The starting design is a nanobody that rests its CDR2 loop against a helical face of its target, a DUF1257 domain-containing protein from Thermodesulfobacteriota, while CDR1 and CDR3 meet a target loop.

Target sequence: MSHVSHIQLKIYDLSAIKRACSRMGFRFMENQKTYIWYGKLVEPEKYPLPPGITEEELGHCDHAIQIPNARYEIGIIKRNGSYMLLCDFWDSKLKRAIGENGGLLKQAYGVEVIKEAVRKKRYSYNEKQVNSGIELTITL

Starting design: QLQLVESGGGLVQAGGSMRLSCAASGTDDDYLMGWHRQAPGKQRELVAKIFNDGTLYDDSVKGRFTISRDNTKNTVYLQMNSLKVEDTAVYYCAAQLLKDLSKTYWGQGTQVTVSS

Predicted complex (target, then binder):
């Protein structure tokens, strides 16, 4: 089905999604203002627009993700202090690369968020304990 | 304000199983959740974390513990199998808001005691 869909993923910091892209072999295109999709709505009565997105906004974004060998791209759109992801799942290579409903990309992003949270907590923990003793700094 | 309530702890024999639950409430913000544990006389240590189906485990529990989440109930679970005496600790649910990962919210903890 050819229509732009919202990947159920909200991004607060682009660093984690950039690392997820790197892990998956995708290219993060900073400040790319359009993303490639089918270019017209198909069966709009069955497939409504993404939440908060007008027809005129389709194909426009703040950043994009390019997937090797895929024709279509993923749009990254800033909304209310975070980012949302849109793409057209009609491209079978894009769908295979990111999984059904974007599940593989969501998982990769989740891992990178967890790694960042662990790294920050370990770093903060070491700073608070400097006065009580010395612990080795572990680099991730 | 984000509140965490743990349940499911208790006494279990080595080799047994137990499931911990943590219900989160009090915010519409996105957060990641996890479990930590603190044995007597030791520092609180990370056990597992989960976010968007991504997981991380401490090496000592890999293959024995499974973290999972039920988004419809805002509840995170820790399934603990093949329990060992060294798993004895107070287990704490933890959460961090994505918009401020510097802050950690803790539950009150639940005791898990593994007897030989």
């Amino acid at each position: 089905m050819s229509h732009v869909s919202h990947i159920q993923l909200k991004i607060y910091d682009l660093s984690a999604i950039k690392r997820a892209c790197s892990r998956m072999g995708f290219r993060f295109m900073e400040n790319q203002k359009t993303y490639i999709w089918y270019g017209k709505l198909v069966e709009p009565e069955k497939y409504p627009l993404p939440p908060g997105i007008t027809e005129e906004e389709l194909g426009h974004c703040d950043h994009a993700i390019q997937i090797p060998n895929a024709r279509y791209e993923i749009g990254i759109i800033k909304r209310n202090g975070s980012y949302m992801l849109l793409c057209d799942f009609w491209d079978s290579k894009l769908k295979r690369a990111i999984g059904e409903n974007g599940g593989l990309l969501k998982q990769a992003y989740g891992v990178e968020v967890i790694k960042e949270a662990v790294r920050k907590k370990r770093y903060s923990y070491n700073e608070k304990q400097v006065n009580s003793g010395i612990e080795l700094t572990i680099t991730l | 304000q984000l509140q965490l309530v743990e349940s499911g702890g208790g006494l279990v024999q080595a080799g047994g199983s137990m499931r911990l639950s943590c219900a989160a409430s009090g915010t519409d913000d996105d957060y990641l959740m996890g479990w930590h544990r603190q044995a007597p006389g030791k520092q609180r240590e990370l056990v597992a974390k989960i976010f968007n189906d991504g997981t991380l485990y401490d090496d000592s529990v890999k293959g024995r513990f499974t973290i999972s989440r039920d988004n419809t109930k805002n509840t995170v679970y820790l399934q603990m199998n093949s329990l060992k005496v060294e798993d004895t600790a107070v287990y704490y649910c933890a959460a961090q808001l994505l918009k401020d990962l510097s802050k950690t919210y803790w539950g009150q903890g639940t005791q898990v005691t593994v007897s030989s």

Numbering runs sequentially along each chain, without an antibody scheme. Binder Phe51 lies against target Tyr109, Gly110, Val113 and Ile114, and binder Lys49 and Leu56 also lean on that isoleucine. Binder Asp30, Leu98 and Lys99 gather around target Tyr12. All structures and binding effects here are computed, and would take experiments to confirm. Each round makes substitutions in the binder, starting from the best design so far and judged against it.

Round 1. What does p.Asn52Leu + p.Leu98Tyr do? Binder Asn52 only grazes the target near Lys106, while binder Leu98 rests on target Tyr12.

Result: Predicted affinity is much lower. No reliable pose emerges, and this round cannot separate the two substitutions.

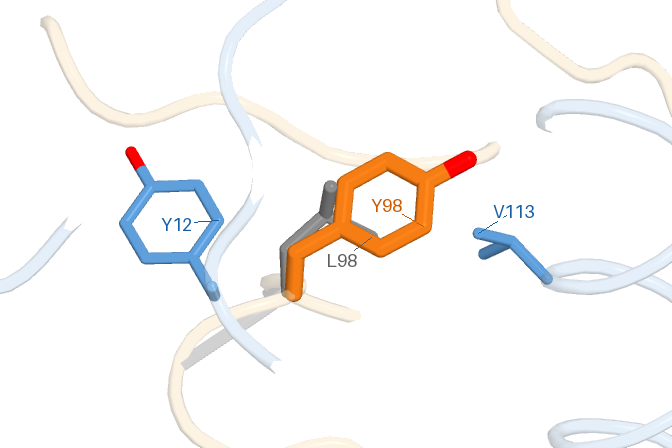
Binder p.Leu98Tyr is overlaid near target Tyr12 and Val113, with the old side chain gray, the new one orange and target residues blue. Here and below, any dashes link polar atoms that lie close in one sampled model; a bond that most other predictions lack is treated as absent in the text.

Round 2. What follows from p.Phe51Gly, which removes the ring covering target Tyr109, Gly110, Val113 and Ile114?

Result: The variant is a far poorer predicted binder and cannot be placed with confidence. Glycine probably gives up a central hydrophobic contact and may also loosen CDR2.

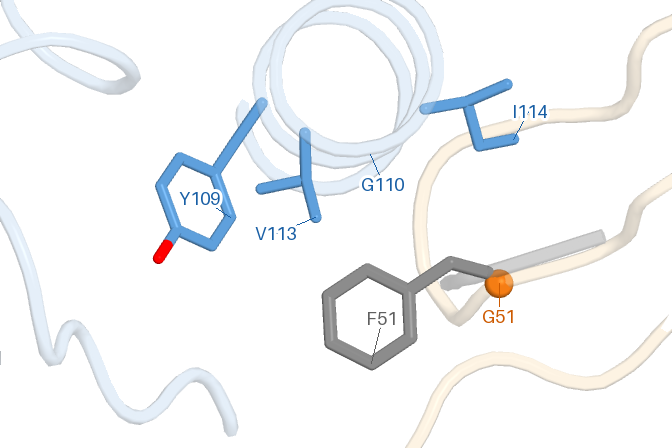
Binder p.Phe51Gly is overlaid against target Tyr109, Gly110, Val113 and Ile114.

Round 3. How does p.Leu98Tyr fare alone, replacing the leucine on target Tyr12?

Result: It is expected to be a much weaker binder, with no dependable pose. This substitution is enough to account for round 1, perhaps because the site has too little room for a ring.

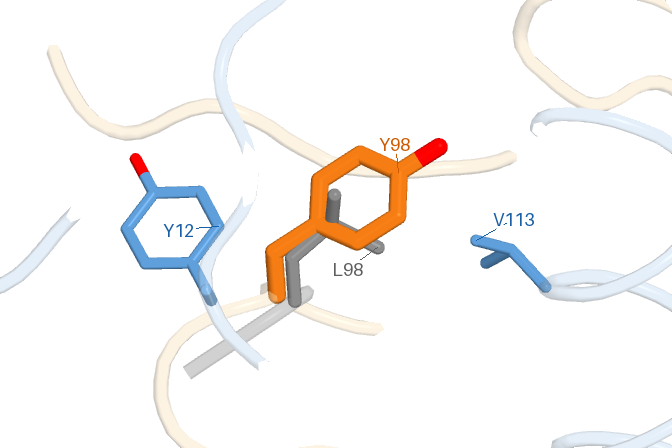
The overlay shows p.Leu98Tyr beside target Tyr12 and Val113.

Round 4. What about p.Asp53Asn + p.Gly54Tyr? Both original residues brush target Gln107, and the glycine also skims target Gly110, Val111 and Ile114.

Result: Predicted affinity is lower. Binder Asn53 stays marginal, while Tyr54 settles against target Val111 and Ile114. That added contact does not explain the loss, though a bulky residue might strain the CDR2 turn.

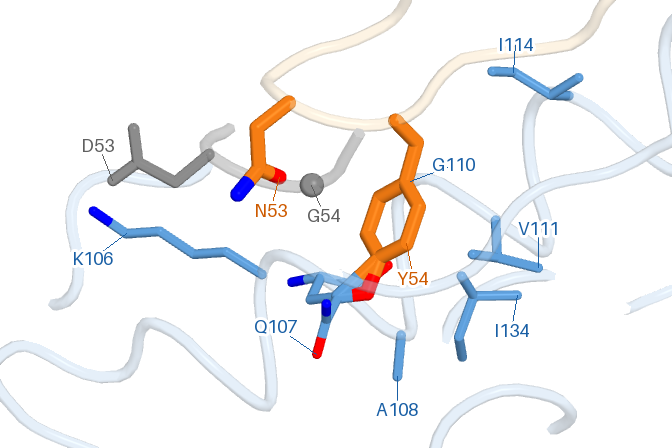
Binder p.Asp53Asn + p.Gly54Tyr appears with target Gln107, Gly110, Val111 and Ile114.

Round 5. What happens with p.Gln96Asp, at a CDR3 position that just reaches target Ala117?

Result: This is a better predicted binder and becomes the best design so far. Binder Asp96 lightly touches target Ala117 and Lys121, so attraction to the lysine's positive charge is a plausible reason. Elsewhere, binder Asp30 gains a salt bridge to target Lys10, Leu32 packs against target Val113, and Leu46 makes a backbone hydrogen bond to target Tyr123.

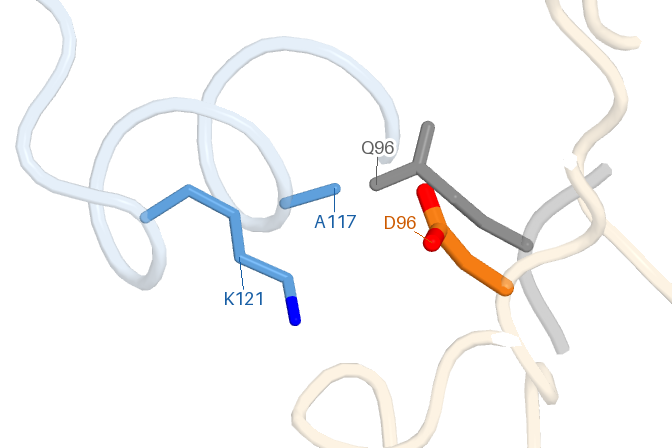
Binder p.Gln96Asp is shown beside target Ala117 and Lys121.

Round 6. How does p.Leu32Val + p.Leu98Phe compare? Binder Leu32 in CDR1 sits on target Val113 and Ile114, and Leu98 still meets target Tyr12.

Result: The pair is predicted to destabilize the complex greatly, leaving its pose uncertain. Phenylalanine may crowd the site as tyrosine seemed to, although the shorter valine could contribute.

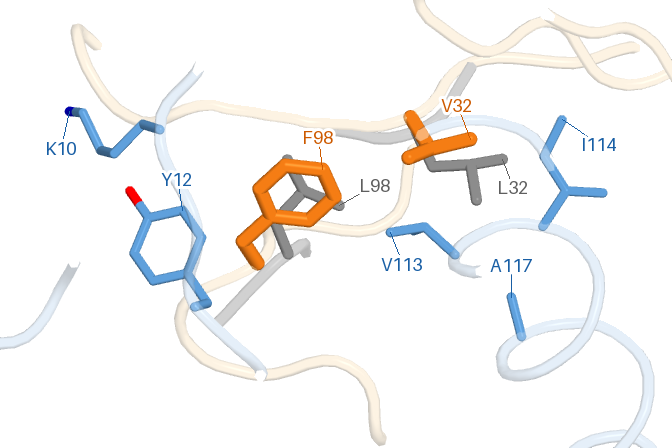
Binder p.Leu32Val + p.Leu98Phe is overlaid near target Tyr12, Val113 and Ile114.

Round 7. What comes of p.Leu32Tyr + p.Asn52His + p.Thr55Ile? The leucine contacts target Val113 and Ile114, the asparagine now rests on target Lys106, and the threonine grazes target Ile114 and Leu136.

Result: Much weaker binding is expected. No trustworthy pose is found. Either new ring might crowd the helix, but neither is tested alone.

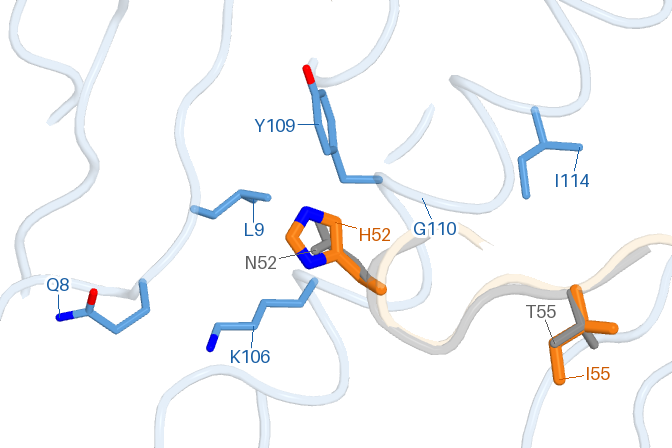
The p.Asn52His + p.Thr55Ile substitutions appear with target Lys106, Tyr109, Gly110 and Ile114.

Round 8. What does p.Leu32Ile change, moving the branch point of the side chain on target Val113 and Ile114?

Result: Predicted affinity is about the same, so leucine stays. Isoleucine keeps both contacts, as its similar size would suggest. Binder Leu101 gains a backbone hydrogen bond to target Lys121, while the salt bridge to target Lys10 and binder Leu46's contacts with target Tyr123 disappear.

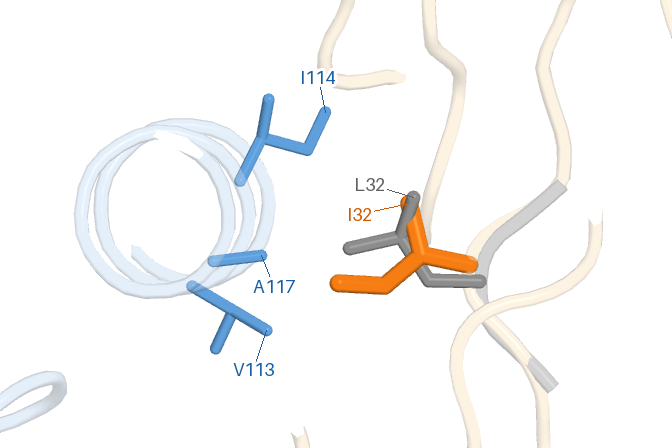
Binder p.Leu32Ile is overlaid beside target Val113, Ile114 and Ala117.

Round 9. What is the effect of p.Leu56Gly + p.Ser102Asp? Binder Leu56 nestles among target Ile114, Val118, Leu136 and Ile138, while Ser102 skims target Lys120 and Lys121.

Result: The design is a much poorer predicted binder, without a settled pose. Losing the leucine's hydrophobic packing is the likelier cause, since aspartate would seem to suit the nearby lysines, but the effects are not separated.

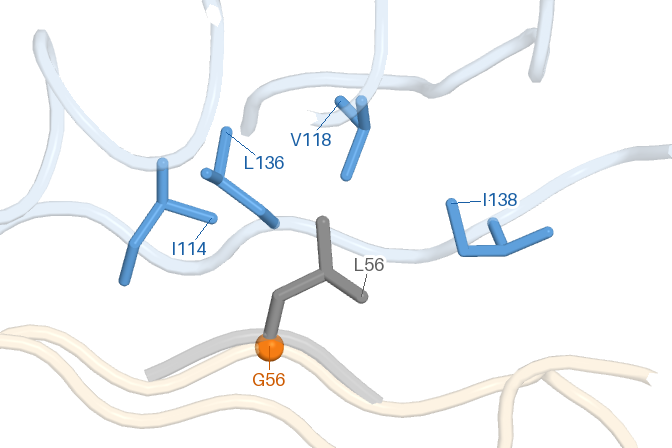
The overlay shows p.Leu56Gly among target Ile114, Val118, Leu136 and Ile138.

Round 10. How does p.Thr55Glu + p.Tyr57Ser + p.Leu98Lys fare? The threonine brushes target Ile114 and Leu136, the tyrosine shares backbone hydrogen bonds with target Leu136 and Ile138, and the leucine lies on target Tyr12.

Result: Predicted affinity is far lower, and the new contacts cannot be assigned. Placing two charges beside largely nonpolar surfaces may be costly.

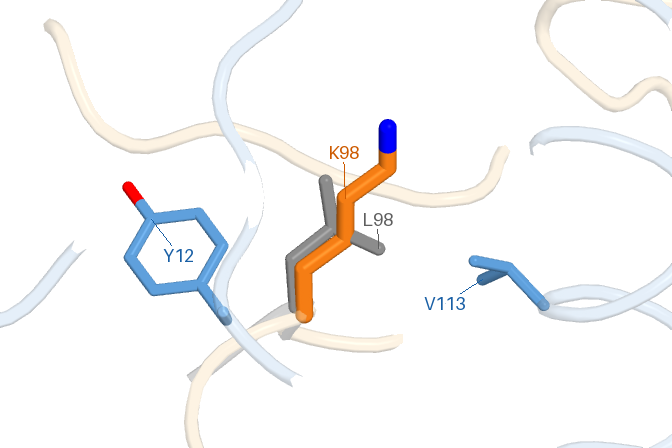
Binder p.Leu98Lys is overlaid near target Tyr12 and Val113.

Round 11. What about p.Asp30Met + p.Leu101Tyr? Binder Asp30 forms a salt bridge with target Lys10 and both packs against and hydrogen-bonds to target Tyr12. Binder Leu101 spans target Val113, Glu116, Ala117 and Lys120.

Result: These substitutions are predicted to destabilize the complex severely, and no convincing pose remains. Methionine cannot reproduce the aspartate's polar bonds, and tyrosine may fit the helix poorly; either could be responsible.

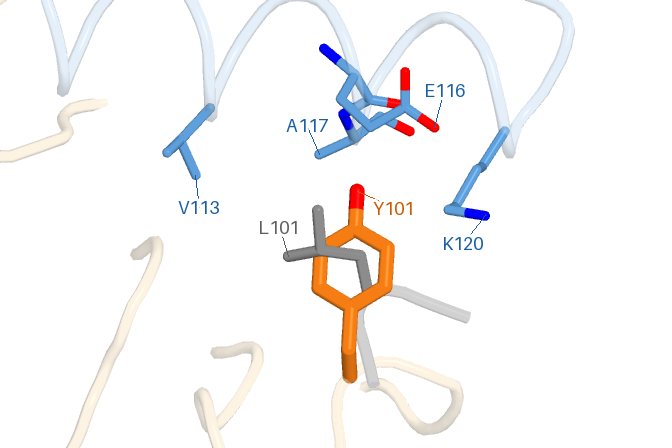
The overlay shows p.Leu101Tyr with target Val113, Glu116, Ala117 and Lys120.

Round 12. What does p.Thr55Ile + p.Ser102Trp bring? The threonine hardly meets target Ile114 and Leu136, and the serine just reaches target Lys120 and Lys121.

Result: Expected binding is essentially unchanged, and neither is kept. Binder Ile55 grazes target Ile114, while Trp102 lies against target Lys120 and Ser124. Extra contact at what seems to be the rim apparently adds little.

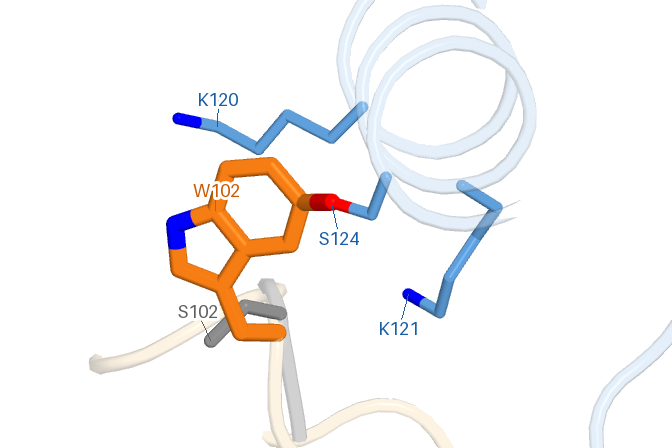
Binder p.Ser102Trp is overlaid beside target Lys120, Lys121 and Ser124.

Round 13. What happens with p.Ile50Met, where the isoleucine only brushes target Ile114?

Result: The variant is a comparable predicted binder and is set aside. Methionine makes the same faint contact, suggesting that this side chain contributes little directly.

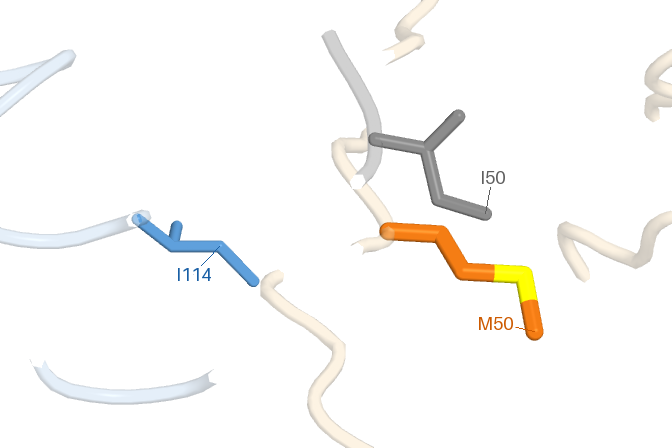
Binder p.Ile50Met is shown near target Ile114.

Round 14. How does p.Tyr57Met compare, given the tyrosine's backbone pairing with target Leu136 and Ile138?

Result: Predicted affinity holds about level, and tyrosine stays. Binder Met57 has no persistent target contact, binder Leu46 loses its hydrogen bond to target Tyr123, and binder Lys62 lets go of target Thr137. These outlying contacts therefore seem dispensable.

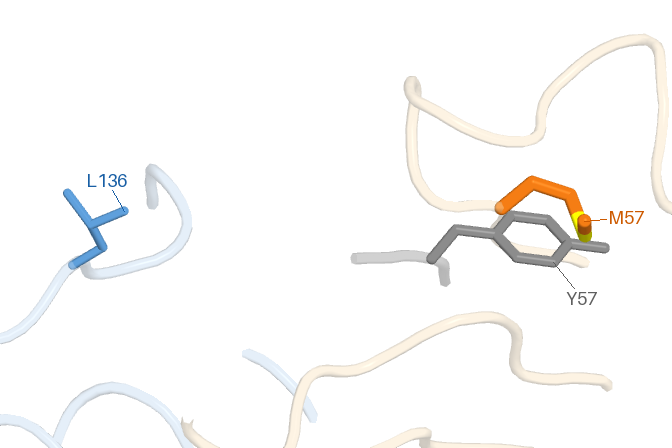
Binder p.Tyr57Met appears beside target Leu136.

Round 15. What follows from p.Asp53Gly + p.Gly54Ala? Binder Asp53 makes a backbone hydrogen bond to target Gln107, and Gly54 skims target Gln107, Val111 and Ile114.

Result: Predicted affinity is higher, and both substitutions are carried forward. Binder Gly53 keeps the hydrogen bond, and Ala54 tucks against target Gly110 and Val111. Binder Leu32 loses its packing against target Val113, and the hydrogen bonds to target Tyr123 and Thr137 go. A methyl group may fit where round 4's tyrosine was too large, though the neighbouring glycine could also ease the turn.

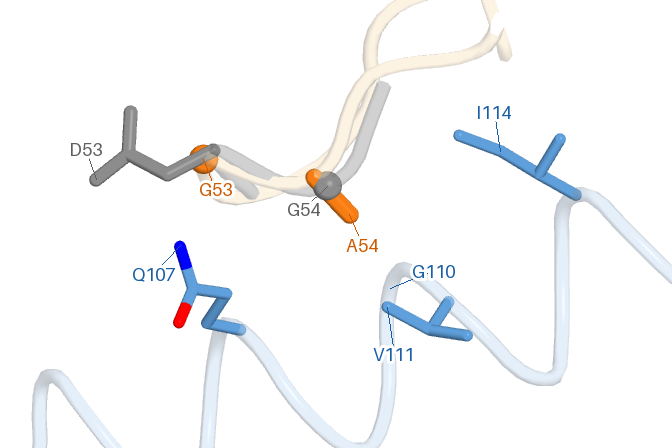
Binder p.Asp53Gly + p.Gly54Ala is shown with target Gln107, Gly110, Val111 and Ile114.

Round 16. What does p.Asp30Tyr + p.Leu101Trp do? The aspartate still bonds to target Lys10 and Tyr12, and the leucine covers target Val113, Glu116, Ala117 and Lys120.

Result: This design is expected to be a weaker binder. Binder Tyr30 merely rests on target Lys10, while Trp101 loses target Glu116 but adds a backbone hydrogen bond to target Lys121. The missing bond to target Tyr12 may matter, as may the tryptophan's bulk.

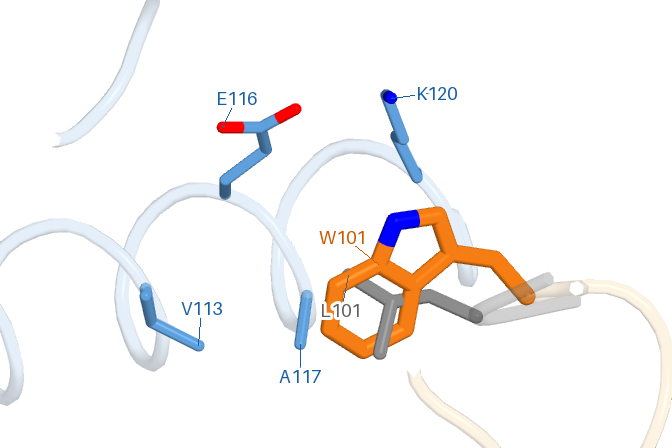
Binder p.Leu101Trp is overlaid against target Val113, Glu116, Ala117 and Lys120.

Round 17. What comes of p.Leu32Ile + p.Leu98Val + p.Lys99Arg? Binder Leu32 now leans on target Ile114, while binder Leu98 and Lys99 contact target Tyr12.

Result: The combination is predicted to stabilize the complex and is kept. All three positions retain those contacts, and binder Ile32 and Val98 both add target Val113, although the salt bridge to target Lys10 is lost. Closer hydrophobic packing may explain the gain, but no single substitution can be credited, and p.Leu32Ile alone was neutral earlier.

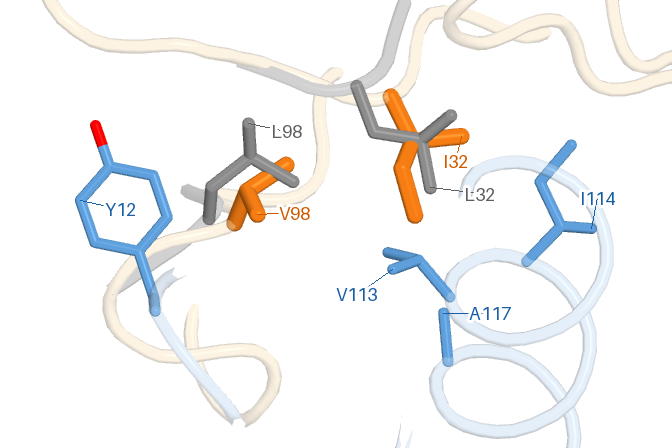
The p.Leu32Ile + p.Leu98Val substitutions appear with target Tyr12, Val113, Ile114 and Ala117.

The best design overall carries p.Leu32Ile + p.Asp53Gly + p.Gly54Ala + p.Gln96Asp + p.Leu98Val + p.Lys99Arg. It is a far better predicted binder than the start, with a confidently modelled interface.

Final design: QLQLVESGGGLVQAGGSMRLSCAASGTDDDYIMGWHRQAPGKQRELVAKIFNGATLYDDSVKGRFTISRDNTKNTVYLQMNSLKVEDTAVYYCAADLVRDLSKTYWGQGTQVTVSS

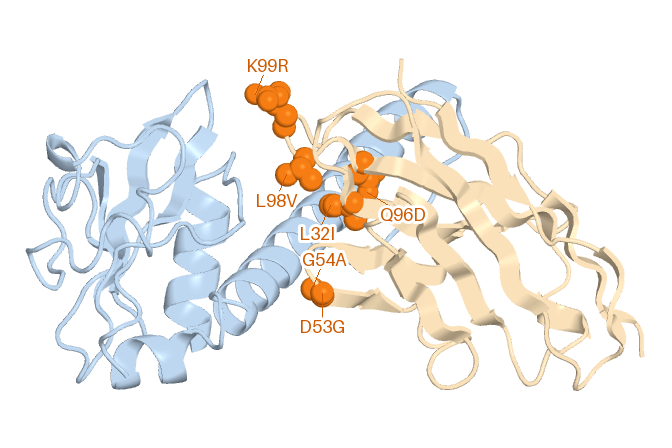
The whole final complex shows the target in pale blue and the binder in pale orange, with side chains that differ from the start as orange spheres.

The predictions favor hydrophobic cover of the target helix from Tyr109 to Val118: an aromatic ring at binder position 51, aliphatic side chains at 32, 56 and 101, and a small glycine and alanine pair at 53 and 54. Around target Tyr12, they favor the binder's hydrogen-bonding Asp30, a compact aliphatic residue at 98, and lysine or arginine at 99. An acidic residue suits binder position 96, where the final design forms a salt bridge to target Lys121, alongside a hydrogen bond from binder Thr104.

The clearest things to avoid are stripping away binder Phe51's ring and putting tyrosine at 98, each tested alone. Combined substitutions also caution against glycine at binder position 56, phenylalanine or lysine at 98, large rings at 32, 54 or 101, and replacing Asp30. Added bulk at the rim brings no clear predicted gain, so the preference appears to be for a close fit on the helix and around target Tyr12.